Mutating a nanobody against a bacterial toxin

Target sequence, a bacterial toxin or one domain of it: MSPPAYRLTKAAEDDLARLYEWGIDHFGAEAADIYYDRMITRLESIAEEPMLWQSVDHIRPGYRRSVLKAHSIYYQIAAEHVLIVRILSRENPATSLPDAD

Starting nanobody, numbered sequentially along the chain rather than by an antibody scheme: AVQLQASGGGFVQPGGSLRLSCAASGFTGIILNTGWFRQAPGKEREFVSAINNDDGSTYYADSVKGRFTISRDNSKNTVYLQMNSLRAEDTATYYCAAIEEVDLDDGGYDDKIYWGQGTQVTVSS

The predicted pose of the binder on its target:
Amino acid sequence: MSPPAYRLTKAAEDDLARLYEWGIDHFGAEAADIYYDRMITRLESIAEEPMLWQSVDHIRPGYRRSVLKAHSIYYQIAAEHVLIVRILSRENPATSLPDAD
Amino acid sequence: AVQLQASGGGFVQPGGSLRLSCAASGFTGIILNTGWFRQAPGKEREFVSAINNDDGSTYYADSVKGRFTISRDNSKNTVYLQMNSLRAEDTATYYCAAIEEVDLDDGGYDDKIYWGQGTQVTVSS
Repeated sequence: MSPPAYRLTKAAEDDLARLYEWGIDHFGAEAADIYYDRMITRLESIAEEPMLWQSVDHIRPGYRRSVLKAHSIYYQIAAEHVLIVRILSRENPATSLPDAD
Repeated sequence: AVQLQASGGGFVQPGGSLRLSCAASGFTGIILNTGWFRQAPGKEREFVSAINNDDGSTYYADSVKGRFTISRDNSKNTVYLQMNSLRAEDTATYYCAAIEEVDLDDGGYDDKIYWGQGTQVTVSS
């Protein structure tokens, strides 16, 4: 075990799959793979320093955000892990976020 | 290139006060968040405090709540950490870090982390 660890919600797993498929369709497999790897690296960076990235309490209490290119990564800090709640395209409004647990 | 200049460290007796400064320069985007971290010898770096640039919200580690106050001077792009009621366990190298939102040429954005050099705080009688 190592703090800090992260977990994805089912919705975030689906978001990740969707952004990968979209990337293949629009930019091809090689570009999609590169972007996916960047996303995973960013999730790891979030877990390493979860308090450093922007708090977005004004959008939805208890949430933080990290922006990577075309997507916003929304997460919460739980007692034993970082919970990645959604990975939304920039065109998706943050109002689709579920309430913080 | 973004540079974060941390200053204000020093030697102080228990119960004393110090004020740290983190001045940002060389950024091309917007500074979204600035935080303070500290590392004592033989320990992992730990979070101390952070301030959210857009709404001014502040956050503190439990160990410093009520004693430390983070604030920002927007006109100088400088974040301060006022440290009161200092204790021996506050002895550490203090680092500031910031998140910059950079507008990319292709219409995307990136959030980038920058770390300042440390400033030493030593609390001893």

The site centred on a target loop running from Glu49 to Ser55, whose Met51, Leu52 and Trp53 offered a hydrophobic patch to the nanobody's framework and binding loops. The long third loop, CDR3, also paired with the target's backbone at Val67 and Lys69 and reached its Arg38, Arg42 and Arg90. All structures and changes in binding described here were computed, not measured.

Each variant was built on the best design so far, the incumbent, and compared with it.

1. Gly108Asp added a side chain in CDR3, where glycine had only grazed the target's Lys69 and Arg90. Predicted binding was far stronger, and the variant became the incumbent. Asp108 rested against Lys69 and Ala70, suggesting that it filled useful space. Its negative charge may also have suited these basic surroundings.

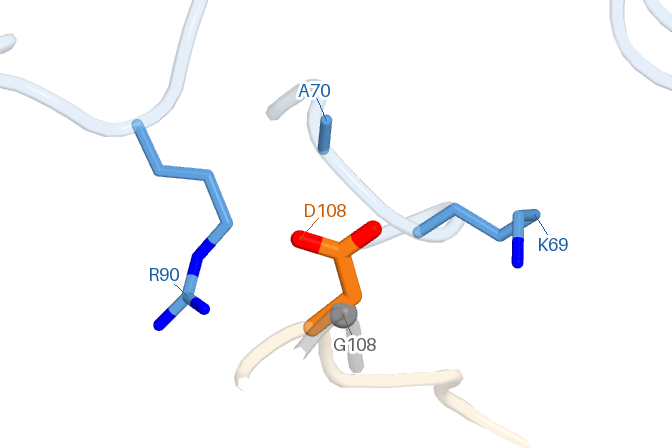
Gly108Asp, with the old residue in gray, the new side chain in orange and the target's Lys69, Ala70 and Arg90 in blue. Each close-up shows one of several predicted models, with close polar atoms joined by dashes; the text goes by what most predictions agree on, which may be fewer bonds.

2. Tyr109Ser removed a ring that lay against the target's Arg90, at a position whose backbone paired with that of Lys69. Predicted affinity was essentially unchanged, so tyrosine stayed. Serine kept the backbone pairing and hydrogen-bonded to Arg90, perhaps trading one contact for another of similar value.

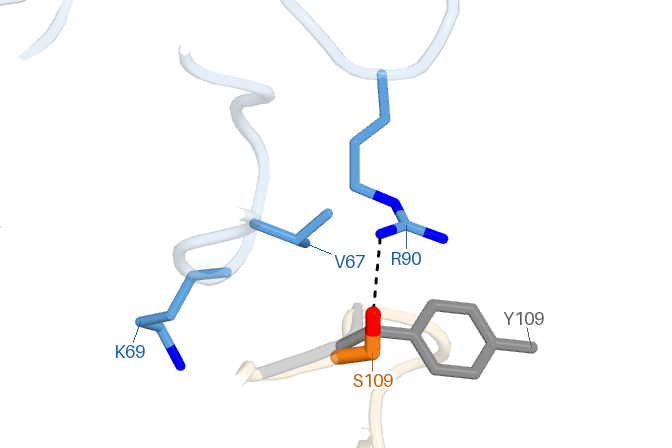
Tyr109Ser beside the target's Val67, Lys69 and Arg90.

3. Leu32Asp put a charge in CDR1, where leucine had leaned on the target's Gln54. The variant was a far poorer predicted binder, with no reliable model of the complex. Losing nonpolar contact while bringing a water-loving carboxylate into the interface was a plausible cause.

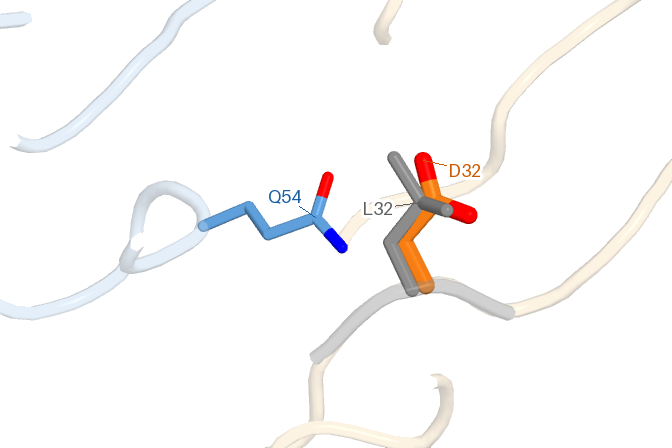
Leu32Asp and the target's Gln54.

4. Asn33Phe and Asp111Tyr introduced two aromatic rings. Asn33 had hydrogen-bonded to the backbone of the target's Leu52. Asp111 had touched the target's Trp53 and Val67, bonded to Arg42 through its own backbone, and held Val67's backbone with both main chain and side chain. The modelled interface deteriorated sharply. No dependable pose emerged, and the pair alone could not show which mutation was responsible.

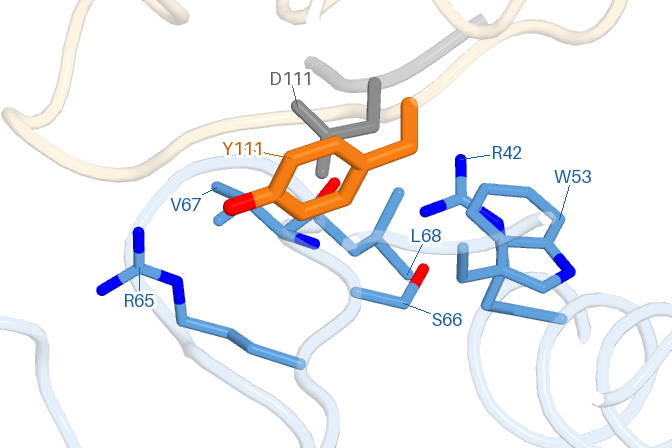
Asp111Tyr laid onto the incumbent's pose, near the target's Arg42, Trp53 and Val67.

5. Asn52Phe replaced a CDR2 amide that hydrogen-bonded to the backbone of the target's Ser55. Predicted binding was much weaker, and the nanobody's placement became uncertain. A phenyl ring cannot make that bond, and its bulk may have been hard to accommodate.

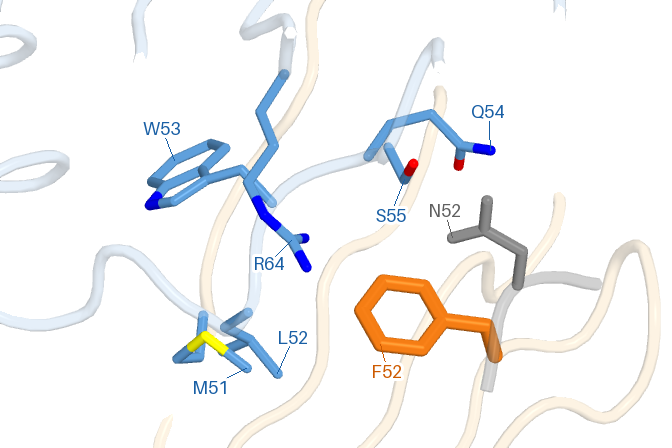
Asn52Phe with the target's Met51 to Ser55 stretch and Arg64.

6. Leu32Gln exchanged the leucine lying against the target's Gln54 for a neutral, polar residue. Predicted affinity was lower. Glutamine still touched Gln54, so the contacts did not explain the loss, though together with Leu32Asp it suggested a preference for a nonpolar side chain.

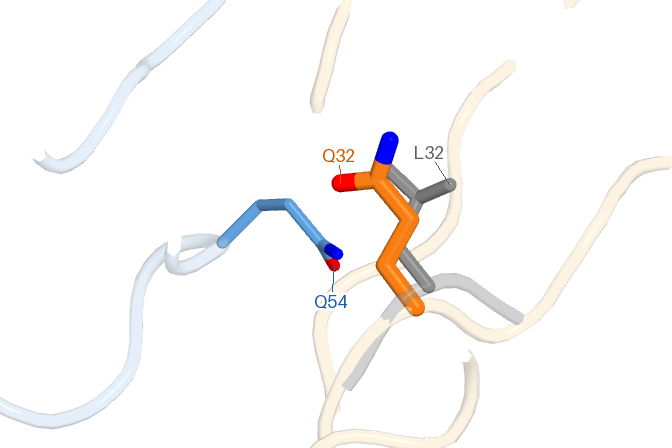
Leu32Gln next to the target's Gln54.

7. Asn33Phe, now on its own, changed the CDR1 residue bonded to the backbone of the target's Leu52. This was a much poorer predicted binder, lacking a trustworthy pose. The mutation was therefore damaging even without Asp111Tyr, probably because a large ring could neither fit there nor supply the hydrogen bond.

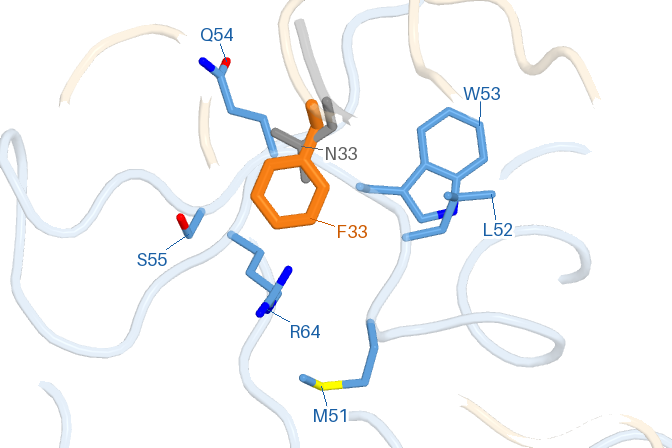
Asn33Phe with the target's Met51, Leu52, Trp53 and neighbouring residues.

8. Gly35Ala and Asp108Gln came together. Gly35 had just brushed the target's Leu52, while Asp108 sat against its Lys69 and Ala70. The modelled interface improved, and both mutations were carried forward. Ala35 still only brushed Leu52 and Gln108 kept the same partners, so neither the source of the gain nor its cause was clear. Position 108 did not appear to need a negative charge.

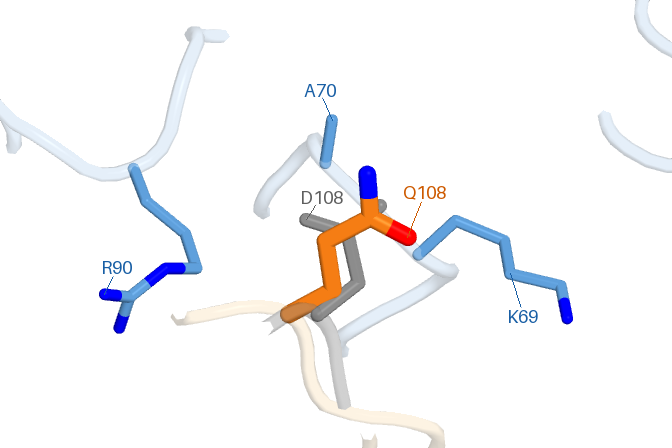
Asp108Gln near the target's Lys69, Ala70 and Arg90.

9. Asn52Lys put a long, positive side chain in place of the amide bonded to the backbone of the target's Ser55. Predicted binding was weaker. Lysine preserved that bond and also lay against Ser55, but the nanobody's Asp54 lost its hydrogen bond to the target's Gln54. Fitting the longer residue may have disturbed CDR2.

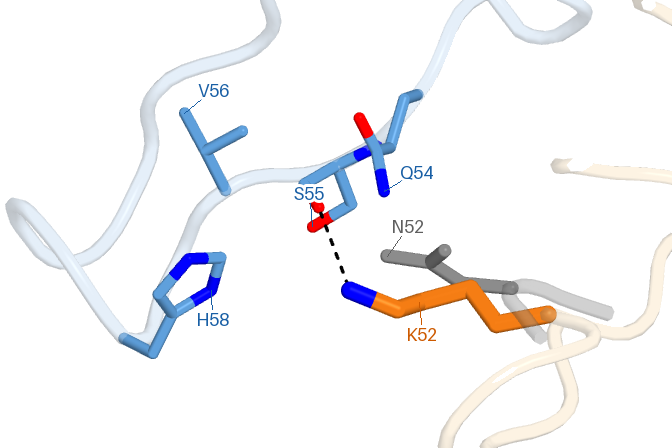
Asn52Lys with the target's Gln54, Ser55, Val56 and His58.

10. Asp111Gly removed the side chain that nestled against the target's Trp53 and Val67 and bonded to the latter's backbone. Predicted affinity was far lower, and the complex could not be modelled with confidence. Besides giving up those contacts, glycine probably loosened this part of CDR3.

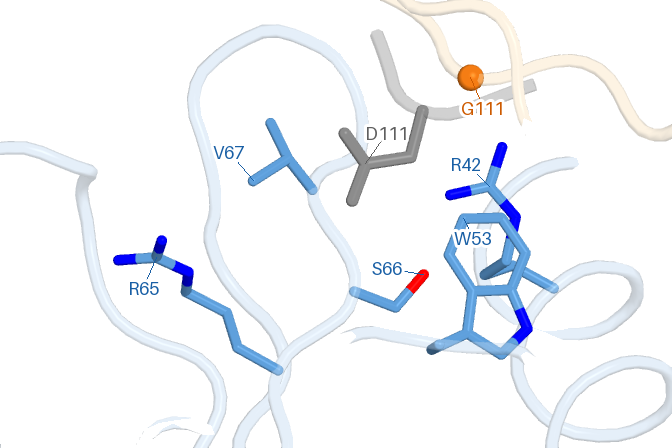
Asp111Gly among the target's Arg42, Trp53, Arg65, Ser66 and Val67.

11. Gly107Glu added an acidic side chain where the nanobody's backbone hydrogen-bonded to the target's Arg90. The modelled interface deteriorated. Despite the nearby arginine, Glu107 made no consistent contact with the target. Glycine may have allowed a loop shape that glutamate could not easily adopt.

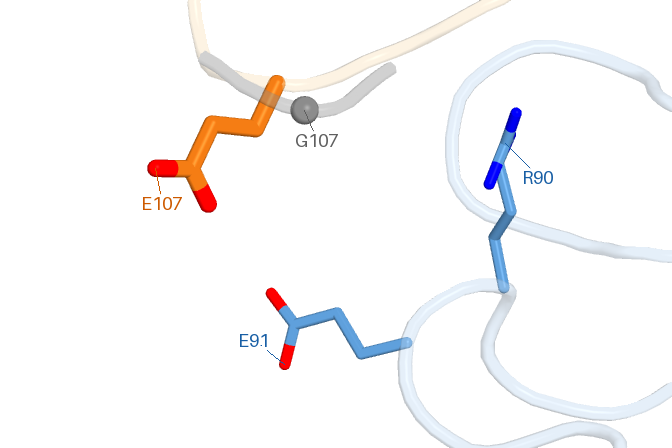
Gly107Glu and the target's Arg90 and Glu91.

12. Asn52Ile and Ala98Val introduced two branched, nonpolar side chains. Asn52 had bonded to the backbone of the target's Ser55, and Ala98 had made only glancing contact with the target's Leu52. Predicted binding was far weaker, with no convincing pose. Isoleucine's inability to make that bond was a possible cause, but crowding by valine could not be excluded.

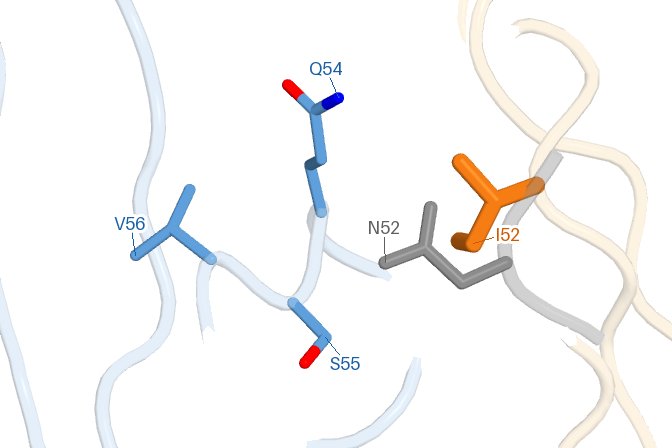
Asn52Ile beside the target's Gln54, Ser55 and Val56.

13. Tyr109Asp placed an acid at the position that touched the target's Arg90 and paired with its Lys69 backbone. The result was a poorer predicted binder. The backbone pairing survived, but aspartate, unlike tyrosine or serine, did not engage Arg90. Opposite charge apparently could not substitute for direct contact.

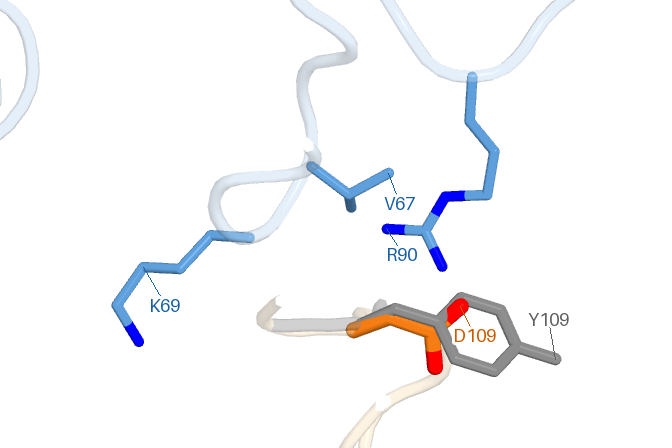
Tyr109Asp with the target's Val67, Lys69 and Arg90.

14. Leu32Asn and Asp111Leu altered both the leucine against the target's Gln54 and the aspartate contacting its Arg42, Trp53 and Val67. Predicted affinity was much lower, and no reliable arrangement was found. Lost nonpolar contact at 32 and a missing side-chain hydrogen bond at 111 could each have contributed.

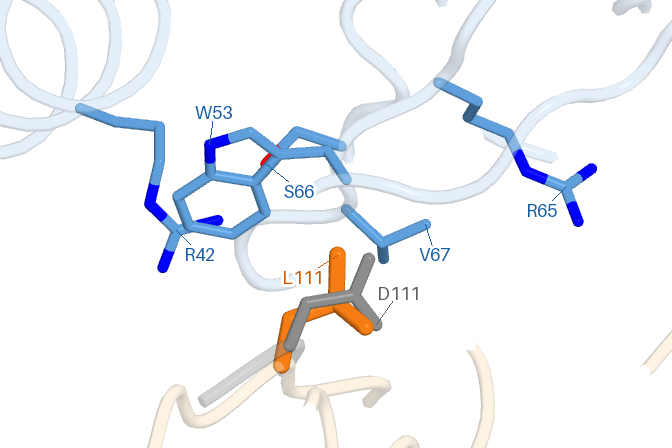
Asp111Leu laid onto the incumbent's pose, with the target's Arg42, Trp53 and Val67.

15. Ile113Asn swapped a hydrophobic CDR3 residue, in contact with the target's Leu52 and Trp53, for an amide. Predicted binding was stronger, making this the new incumbent. Asn113 touched only Trp53 and gained no hydrogen bond to the target, so the contacts left the improvement unexplained.

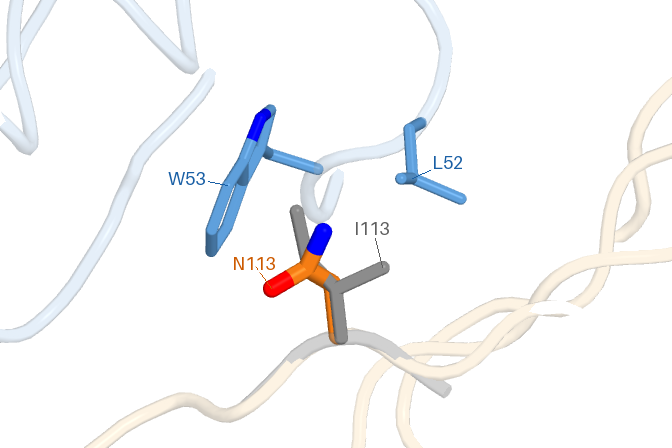
Ile113Asn beside the target's Leu52 and Trp53.

16. Asp111Glu lengthened by one carbon the acid that contacted the target's Arg42, Trp53 and Val67. The modelled interface deteriorated greatly. Glutamate retained those interactions and also touched Ser66, yet the nanobody's Leu32 lost contact with the target's Gln54. The extra length may have shifted the binder enough to spoil its fit elsewhere.

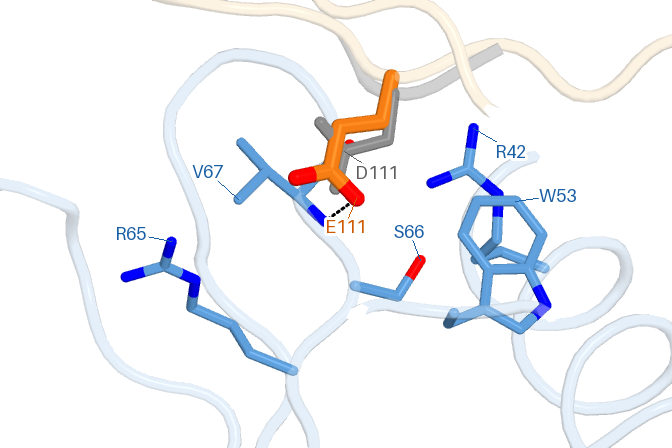
Asp111Glu near the target's Arg42, Trp53, Ser66 and Val67.

17. Asp111Ala cut the same side chain, which bonded to the backbone of the target's Val67, down to a methyl group. The variant was a far poorer predicted binder. Alanine kept the main-chain bonds to Arg42 and Val67 and still touched Val67, but lost the side-chain bond and the Trp53 contact. Taken with glutamate, this implied that both aspartate's chemistry and its length mattered.

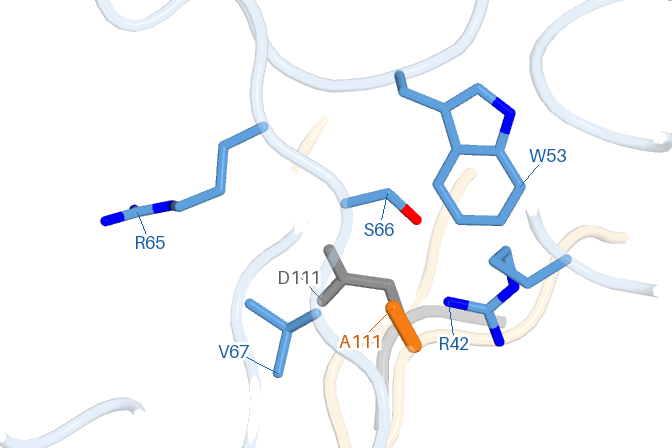
Asp111Ala with the target's Arg42, Trp53 and Val67.

18. Glu101Arg reversed the charge of a CDR3 residue that had no persistent contact with the target. Predicted affinity was higher, and the mutation was kept. Arg101 hydrogen-bonded to the target's Gln54 and lay against Val67. Those gains seemingly outweighed any repulsion from the target's nearby Arg65.

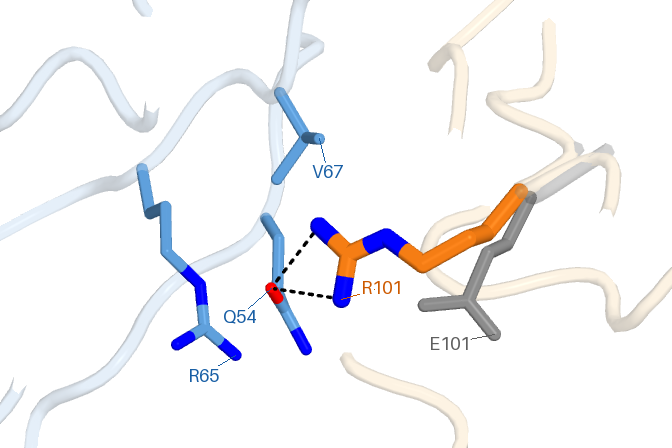
Glu101Arg among the target's Gln54, Arg65 and Val67.

That variant was the best overall and a far better predicted binder than the starting nanobody, with a confidently modelled interface. It differed from the start by Gly35Ala, Glu101Arg, Gly108Gln and Ile113Asn.

Final sequence: AVQLQASGGGFVQPGGSLRLSCAASGFTGIILNTAWFRQAPGKEREFVSAINNDDGSTYYADSVKGRFTISRDNSKNTVYLQMNSLRAEDTATYYCAAIERVDLDDGQYDDKNYWGQGTQVTVSS

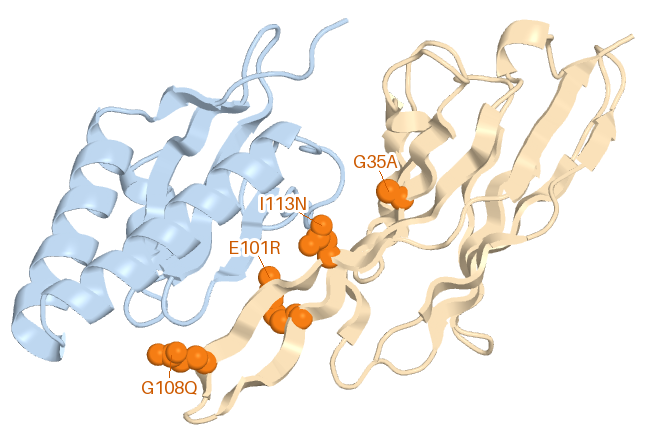
The final complex, with the target in pale blue, the nanobody in pale orange and the side chains that differ from the start as orange spheres.

Against this target, the predictions favored a hydrophobic core surrounded by closely fitted hydrogen bonds. The nanobody's Phe37, Phe47, Tyr59 and Ile99 covered the target's Met51 to Trp53 patch, while its Arg45 formed salt bridges with Glu48 and Glu49, and its Asp110 with Arg42. None of those binder positions was varied.

Among those tested, the clearest preference was for aspartate at 111, whose short side chain reached the backbone of the target's Val67. The models also favored small, hydrogen-bonding asparagines at 33 and 52, nonpolar leucine at 32 and glycine at 107. Position 108 did better with a side chain resting on the target's Lys69 and Ala70, and 109 with a tyrosine or serine that engaged Arg90. A long arginine suited 101 and asparagine suited 113, while alanine at 35 was supported only alongside Gln108.

The predictions argued against bulky residues at 33 and 52, polar ones at 32, any tested replacement at 111, and acids at 107 or 109, however inviting the target's nearby positive charges looked.